# Fitting a nanobody to an ArsR family regulator

A phenylalanine near the N-terminus of the target, a putative ArsR family transcriptional regulator from Ignavibacteria, sat in the middle of a mostly helical, largely hydrophobic patch. A nanobody modelled against that patch was changed one substitution at a time, always starting from the best design so far. All structures and binding effects described here were computed, and none were measured.

Target sequence: MDKLIEKFKALSDETRLRILNLFLKSGKNLCVCELMDALQLPQYAISKALTILKSADFFTTEKEGTWVYYKLKKESQENKNILSFIKNNLSSTILDQDEERLNKRLMLREKDKCVVGIIPEEDLLKLIKEKIED

Starting nanobody: QVQLQESGGGLVQPGGSLRLSCAASGRSFRNDGMSWFRQAPGKEREFVATALGVFGITFYADSVQGRFTVSRDNAKNTVYLQMNSLKPEDTAVYYCAILPVGESSPDDNYWGQGTQVTVSS

In silico complex, binder last:
């Protein structure tokens, strides 16, 4: 019961639900820099939200080279029910905008791996534009 | 000072309906989860339903999915549980709970005193 309550507390926040939605809709393991760009939030806000969600047992991490990927923990029965409900019922304009920005950000991956870190938005948009024009 | 006032419990026949209410006072809880738990005699307290403070999200225990509906009125700091198609297995003390955002200690949660629901012929 206490673990379930902690999960509900972790989910009672707009930013944390926006992050969770991106993992659910993309089906990918994601890096902090990608979440920053998708939500248009600074690193400290994303890191704080991920720490809370990880403490509630929603995420694990996997390091590949210099990159840390966050991965949804889908295997427990508590998580399965919660995550399935959110994926199927969570919808809003702000979430659609997050997804659109993430999809563009993921175009910067090479062989489905993060290669672009934290950069100013102006430079980010230039890189995305170049990928579209290729 | 936070106070929770539960109401709406009682005796009902199988197949019947009840609506529980829980009014919270002391501060605004618009961002906090508002939840229902229950405890049958000789059993551990179990989750029933929750209404999160964001995006209109609700969760239900498998045993009540499709029969119970949780809702909230943030202007009144109130959470509701509409219970339809009640079964004898739903007999329990039902507890209202407020789950504060950003607090991880069980001691930071708010619990009502409970309201008895009895489903019996």

Numbering runs sequentially along each chain and follows no antibody scheme. That phenylalanine, target F8, was surrounded by the nanobody's F47, T50, F59 and L99. The nanobody's CDR2 also covered target L11, L17, F85 and L90, while CDR3 met target K9 and the framework rested against target M1, L4 and I5.

## Round 1: E103→K

Reversing a CDR3 charge with E103→K sharply reduced predicted binding. The glutamate had only grazed target K9, and the variant could not be placed reliably on the target. Repulsion between the two lysines is a plausible cause.

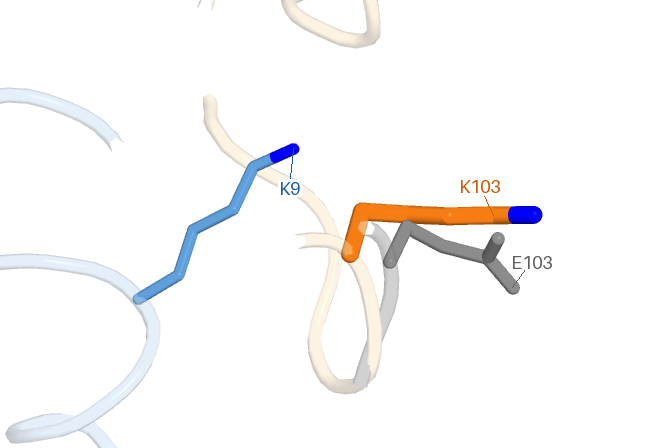
E103→K overlaid on the earlier pose near target K9, with the old side chain in gray, the new one in orange and the target in blue. The close-ups each come from a single predicted structure, whose polar contacts are dashed; some don't hold up in repeat predictions, and the text doesn't count them.

## Round 2: N109→G

The modelled interaction became much weaker with N109→G, also in CDR3. The asparagine had hydrogen-bonded to target K9, and without it no dependable pose emerged. Glycine has no side chain to offer that bond, and it may also have loosened the loop.

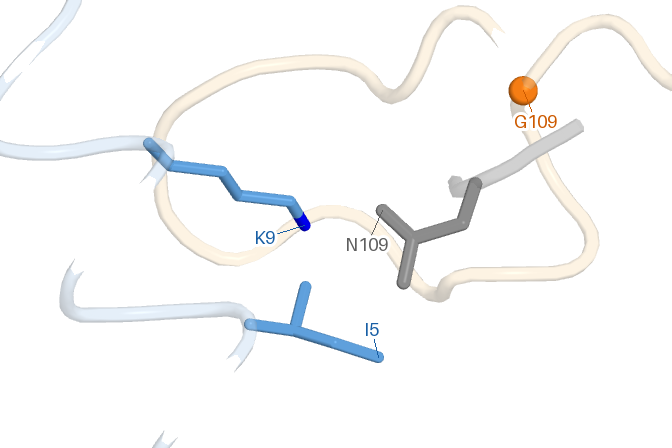
N109→G beside target I5 and K9.

## Round 3: L52→M

In CDR2, L52→M scored far below the starting design. Leucine had rested against target L11, whereas the methionine variant had no clear binding mode. Both side chains are hydrophobic, so the longer, more flexible shape of methionine was probably the difficulty.

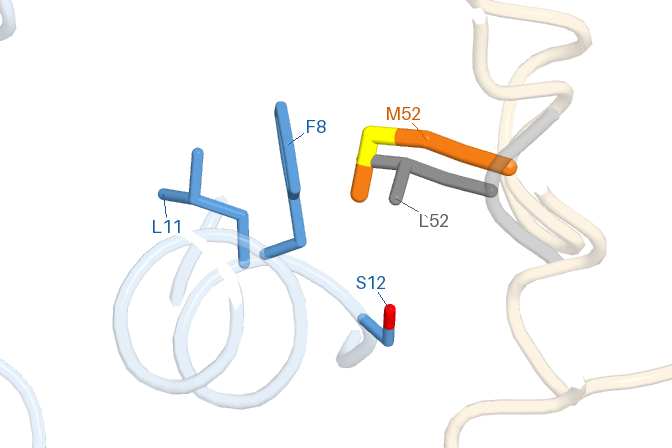
L52→M with target F8, L11 and S12.

## Round 4: G33→Q

The CDR1 substitution G33→Q was expected to give a much weaker binder. Glycine had made only glancing contact with target S12, and with glutamine the nanobody's placement became uncertain. There may have been too little room for a long polar side chain.

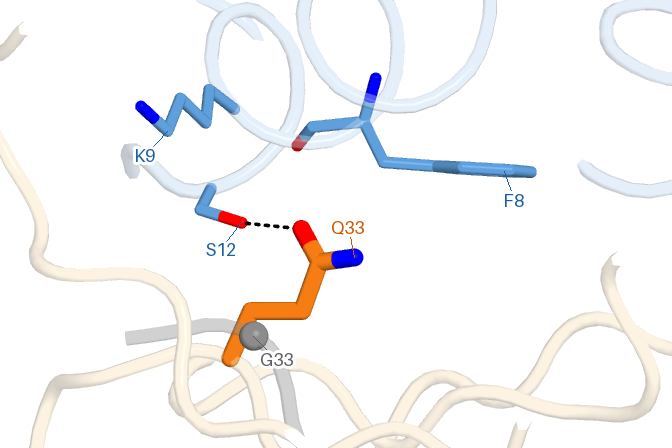
G33→Q near target F8, K9 and S12.

## Round 5: F55→Y

Predicted binding was essentially unchanged by F55→Y in CDR2, and phenylalanine stayed. It had packed against target E14, L17, L90, I94 and L95. Tyrosine kept those contacts except I94 and added a hydrogen bond to target E14, so the polar gain may have roughly offset the lost packing.

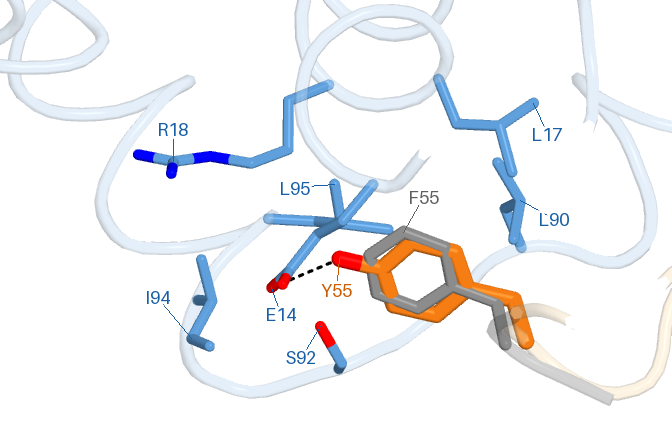
F55→Y among target E14, L17, L90, I94 and L95.

## Round 6: L52→V

Shortening a CDR2 side chain with L52→V greatly weakened the modelled interaction. No trustworthy pose remained, perhaps because valine could not reach target L11 as leucine had. Together with the methionine result, this suggested that the position needed a particular shape as well as hydrophobicity.

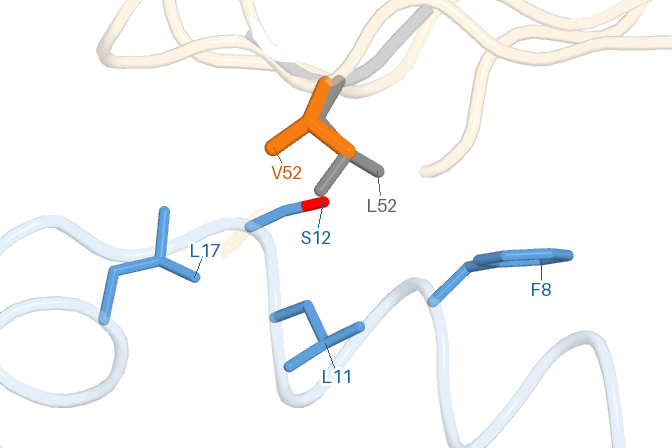
L52→V with target F8, L11, S12 and L17.

## Round 7: L99→Q

With L99→Q in CDR3, predicted binding fell steeply. Leucine had lain across target I5, F8 and K9, which share one face of a helix, and the variant found no convincing position. Burying a polar amide there would likely cost favorable interactions with water.

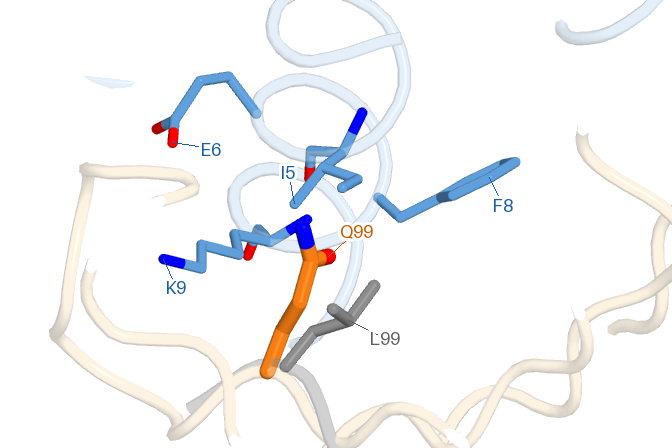
L99→Q overlaid on the earlier pose, with target I5, E6, F8 and K9.

## Round 8: P106→N

P106→N in CDR3 improved predicted binding and was carried forward. Neither proline nor asparagine touched the target consistently. Elsewhere in the loop, however, E103 gained packing and a salt bridge with target K48, and D107 gained a backbone hydrogen bond to target K9. Removing the rigid proline may have let the loop settle differently.

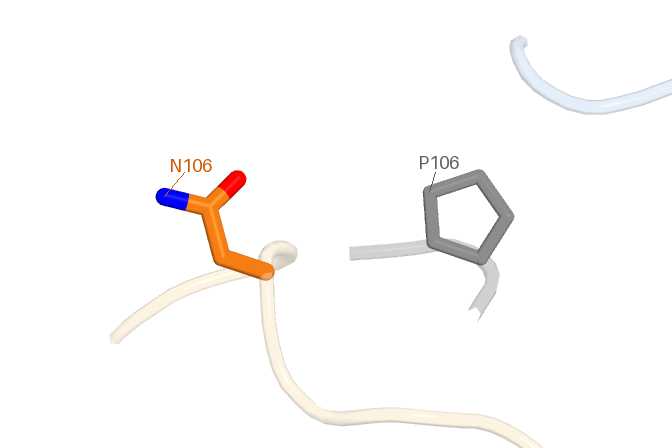
P106→N with the old binder overlaid on the new pose and no target residue close enough to draw.

## Round 9: I57→L

The CDR2 substitution I57→L scored above the best design so far and was kept alongside N106. Isoleucine at this stage touched target L17 and L90, and so did leucine. The contacts therefore did not explain the gain, though moving the side chain's branch point may have eased the fit.

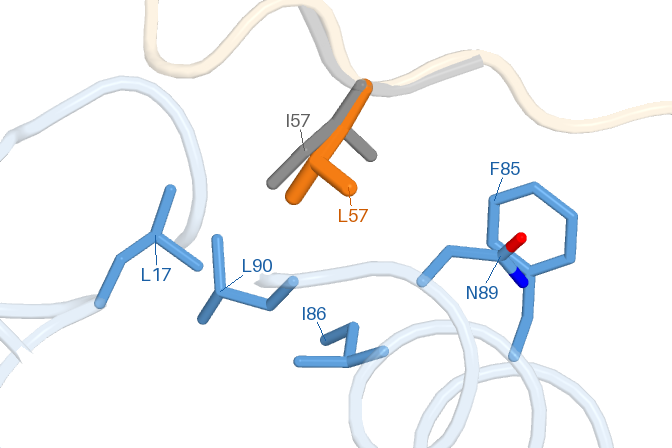
I57→L beside target L17, F85, I86 and L90.

## Round 10: L57→Q

At the same position, L57→Q made the modelled interaction far weaker. Glutamine still reached target L90 but lost target L17, and a new contact between the nanobody's F55 and target R18 did not compensate. A polar group seemed poorly suited to the space between these target leucines.

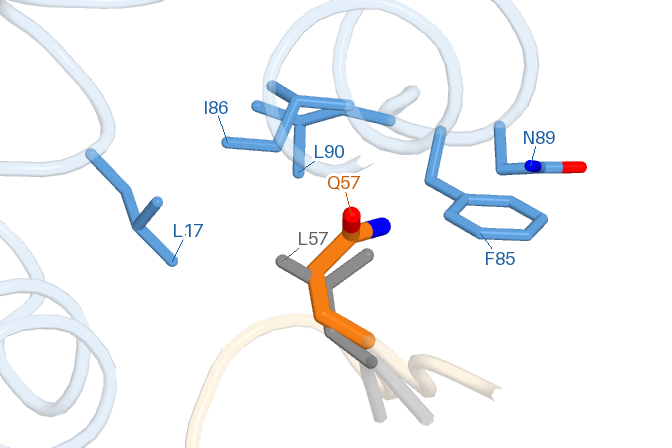
L57→Q beside target L17, F85, I86 and L90.

## Round 11: G33→P

G33→P in CDR1 was expected to make a stronger binder, and it joined N106 and L57 in the best design so far. Where glycine had merely brushed target S12, proline packed against both F8 and S12. The nanobody's V101 also gained contact with target K9, while its D107 lost the backbone hydrogen bond to that lysine. The compact ring probably filled a gap that could not take glutamine, and it may have stiffened the loop.

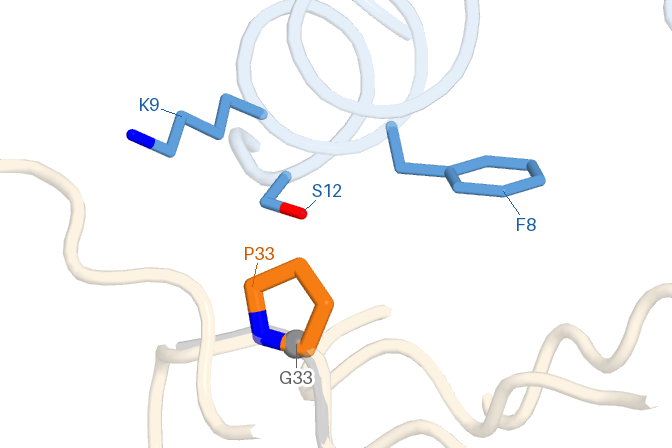
G33→P near target F8, K9 and S12.

## Round 12: P33→S

Replacing that proline through P33→S reduced predicted binding. Serine hydrogen-bonded to target S12 but gave up the ring's packing on F8 and S12. The nanobody's F55 also lost contact with target S92, and its V101 with target K9. Although the salt bridge from E103 to target K48 and the backbone bond from D107 to target K9 reappeared, the lost packing apparently mattered more.

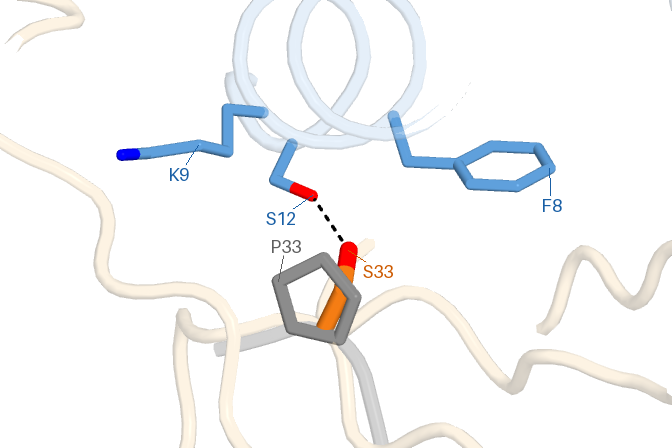
P33→S near target F8, K9 and S12.

## Round 13: N109→W

N109→W in CDR3 scored far below the best design so far. Tryptophan traded the hydrogen bond to target K9 for packing on target I5 and F8. Meanwhile the nanobody's P33 and L99 lost target F8, and its F37 lost target I5. The bulky ring seemed to displace existing contacts, and both this result and the glycine variant pointed to the value of asparagine's bond.

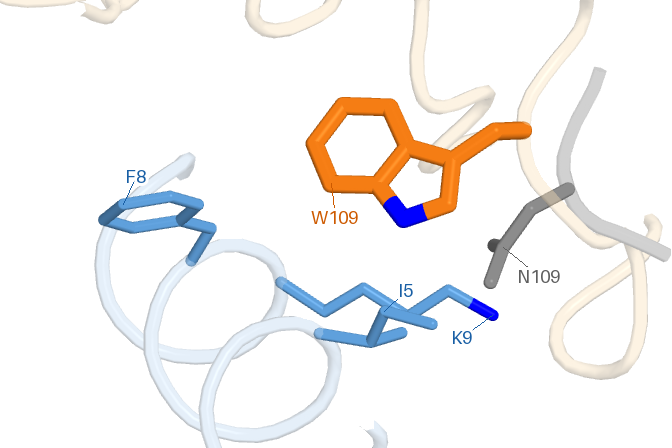
N109→W with target I5, F8 and K9.

## Round 14: F59→S

The modelled interaction got weaker with F59→S in CDR2. Phenylalanine had spanned target F8, L11, I82, F85 and I86, whereas serine only skimmed F8, I82 and F85. The nanobody's L52 picked up target F8 and its Y60 picked up target F85, which may have cushioned the loss of the ring.

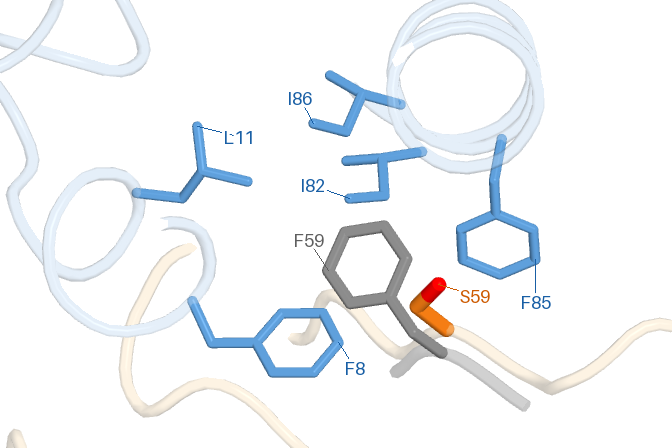
F59→S among target F8, L11, I82, F85 and I86.

## Round 15: P100→D

P100→D in CDR3 scored about level with the best design so far and was not adopted. Proline's faint contact with target K9 gave way to a backbone hydrogen bond, while the nanobody's neighboring V101 lost its packing on target S12. The changes may have cancelled out.

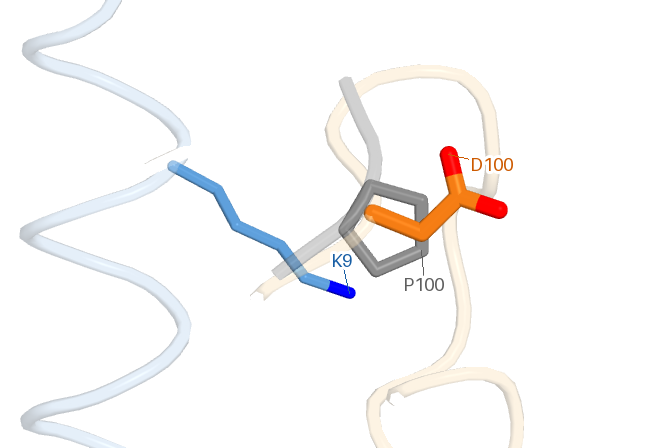
P100→D next to target K9.

## Round 16: N31→D

In CDR1, N31→D left predicted binding much as it was, so asparagine remained. Both side chains made only marginal contact with target S12. At the rim of the interface, the added charge probably had little to act on.

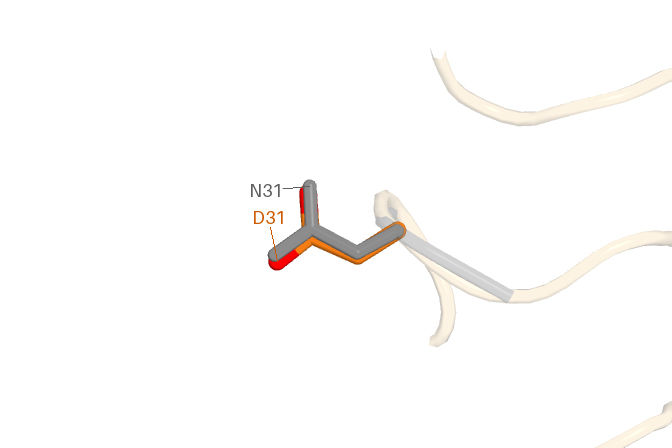
N31→D, with no target residue near enough to be shown.

## Round 17: L57→K

Predicted binding dropped heavily with L57→K in CDR2. Leucine had nestled against target L17 and L90, but the lysine variant yielded no reliable complex. As with glutamine, the likely problem was polarity in a hydrophobic spot, this time with a full charge.

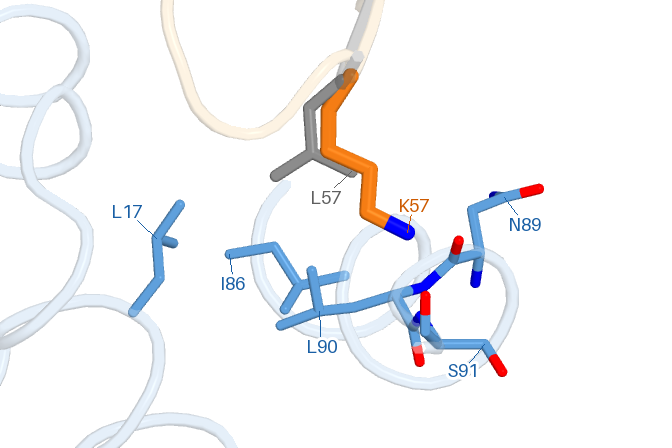
L57→K overlaid on the earlier pose, with target L17, I86, N89 and L90.

## Round 18: F59→W

Enlarging a CDR2 ring with F59→W was expected to give a weaker binder. Tryptophan kept target F8, I82 and F85 and reached L4 and N81, but lost L11 and I86. Since serine had also fallen short, phenylalanine appeared to be the closest match in size and shape among the three.

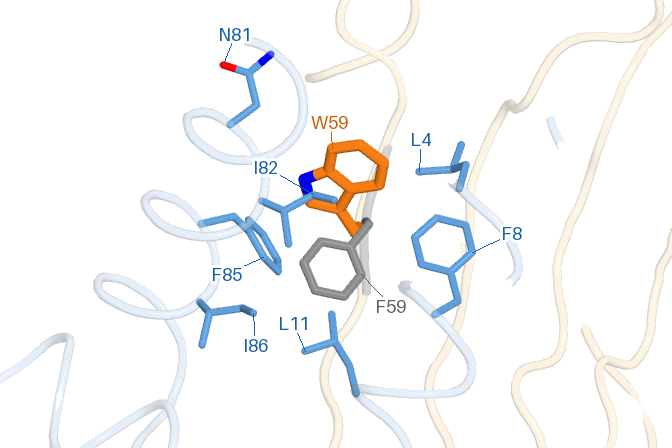
F59→W among target L4, F8, L11, N81, I82, F85 and I86.

## The final design

The best design overall came from round 11 and combined G33→P/I57→L/P106→N. It scored far above the starting nanobody, and its interface was predicted with confidence.

Final sequence: QVQLQESGGGLVQPGGSLRLSCAASGRSFRNDPMSWFRQAPGKEREFVATALGVFGLTFYADSVQGRFTVSRDNAKNTVYLQMNSLKPEDTAVYYCAILPVGESSNDDNYWGQGTQVTVSS

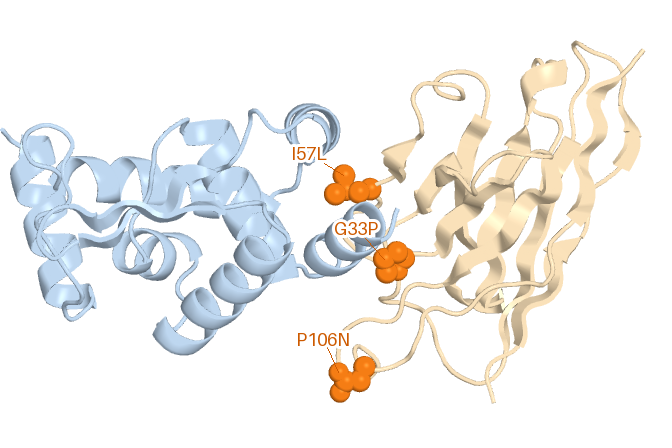
The whole final complex, with the target in pale blue, the nanobody in pale orange and the side chains of G33→P/I57→L/P106→N as orange spheres.

## What this target wants from a binder

The predictions favored closely fitted hydrophobic side chains around target F8, L11 and L17. In the nanobody, that meant leucine at 52 against target L11, leucine at 57 against target L17 and L90, and leucine at 99 across target I5, F8 and K9. Phenylalanine at 59 and a compact proline at 33 helped enclose target F8. Nanobody position 55 accepted either phenylalanine or tyrosine. The nanobody's F37, F47, T50, V54 and V101 also packed at the interface but were never varied.

Around target K9, the predictions favored a hydrogen-bonding asparagine at nanobody position 109 and glutamate over lysine at 103. They also preferred asparagine to proline at 106, possibly through an effect on loop shape. Aspartate at 31 or 100 made little difference.

The models argued against polar or charged side chains at nanobody position 57, glutamine at 33 or 99, and serine in place of proline at 33. They also disfavored both the smaller and the longer or bulkier replacements tried at 52, 59 and 109. New hydrogen bonds at 33, 55 and 100 each came with lost packing, and none improved predicted binding, so on this surface the predictions favored preserving the nonpolar fit first.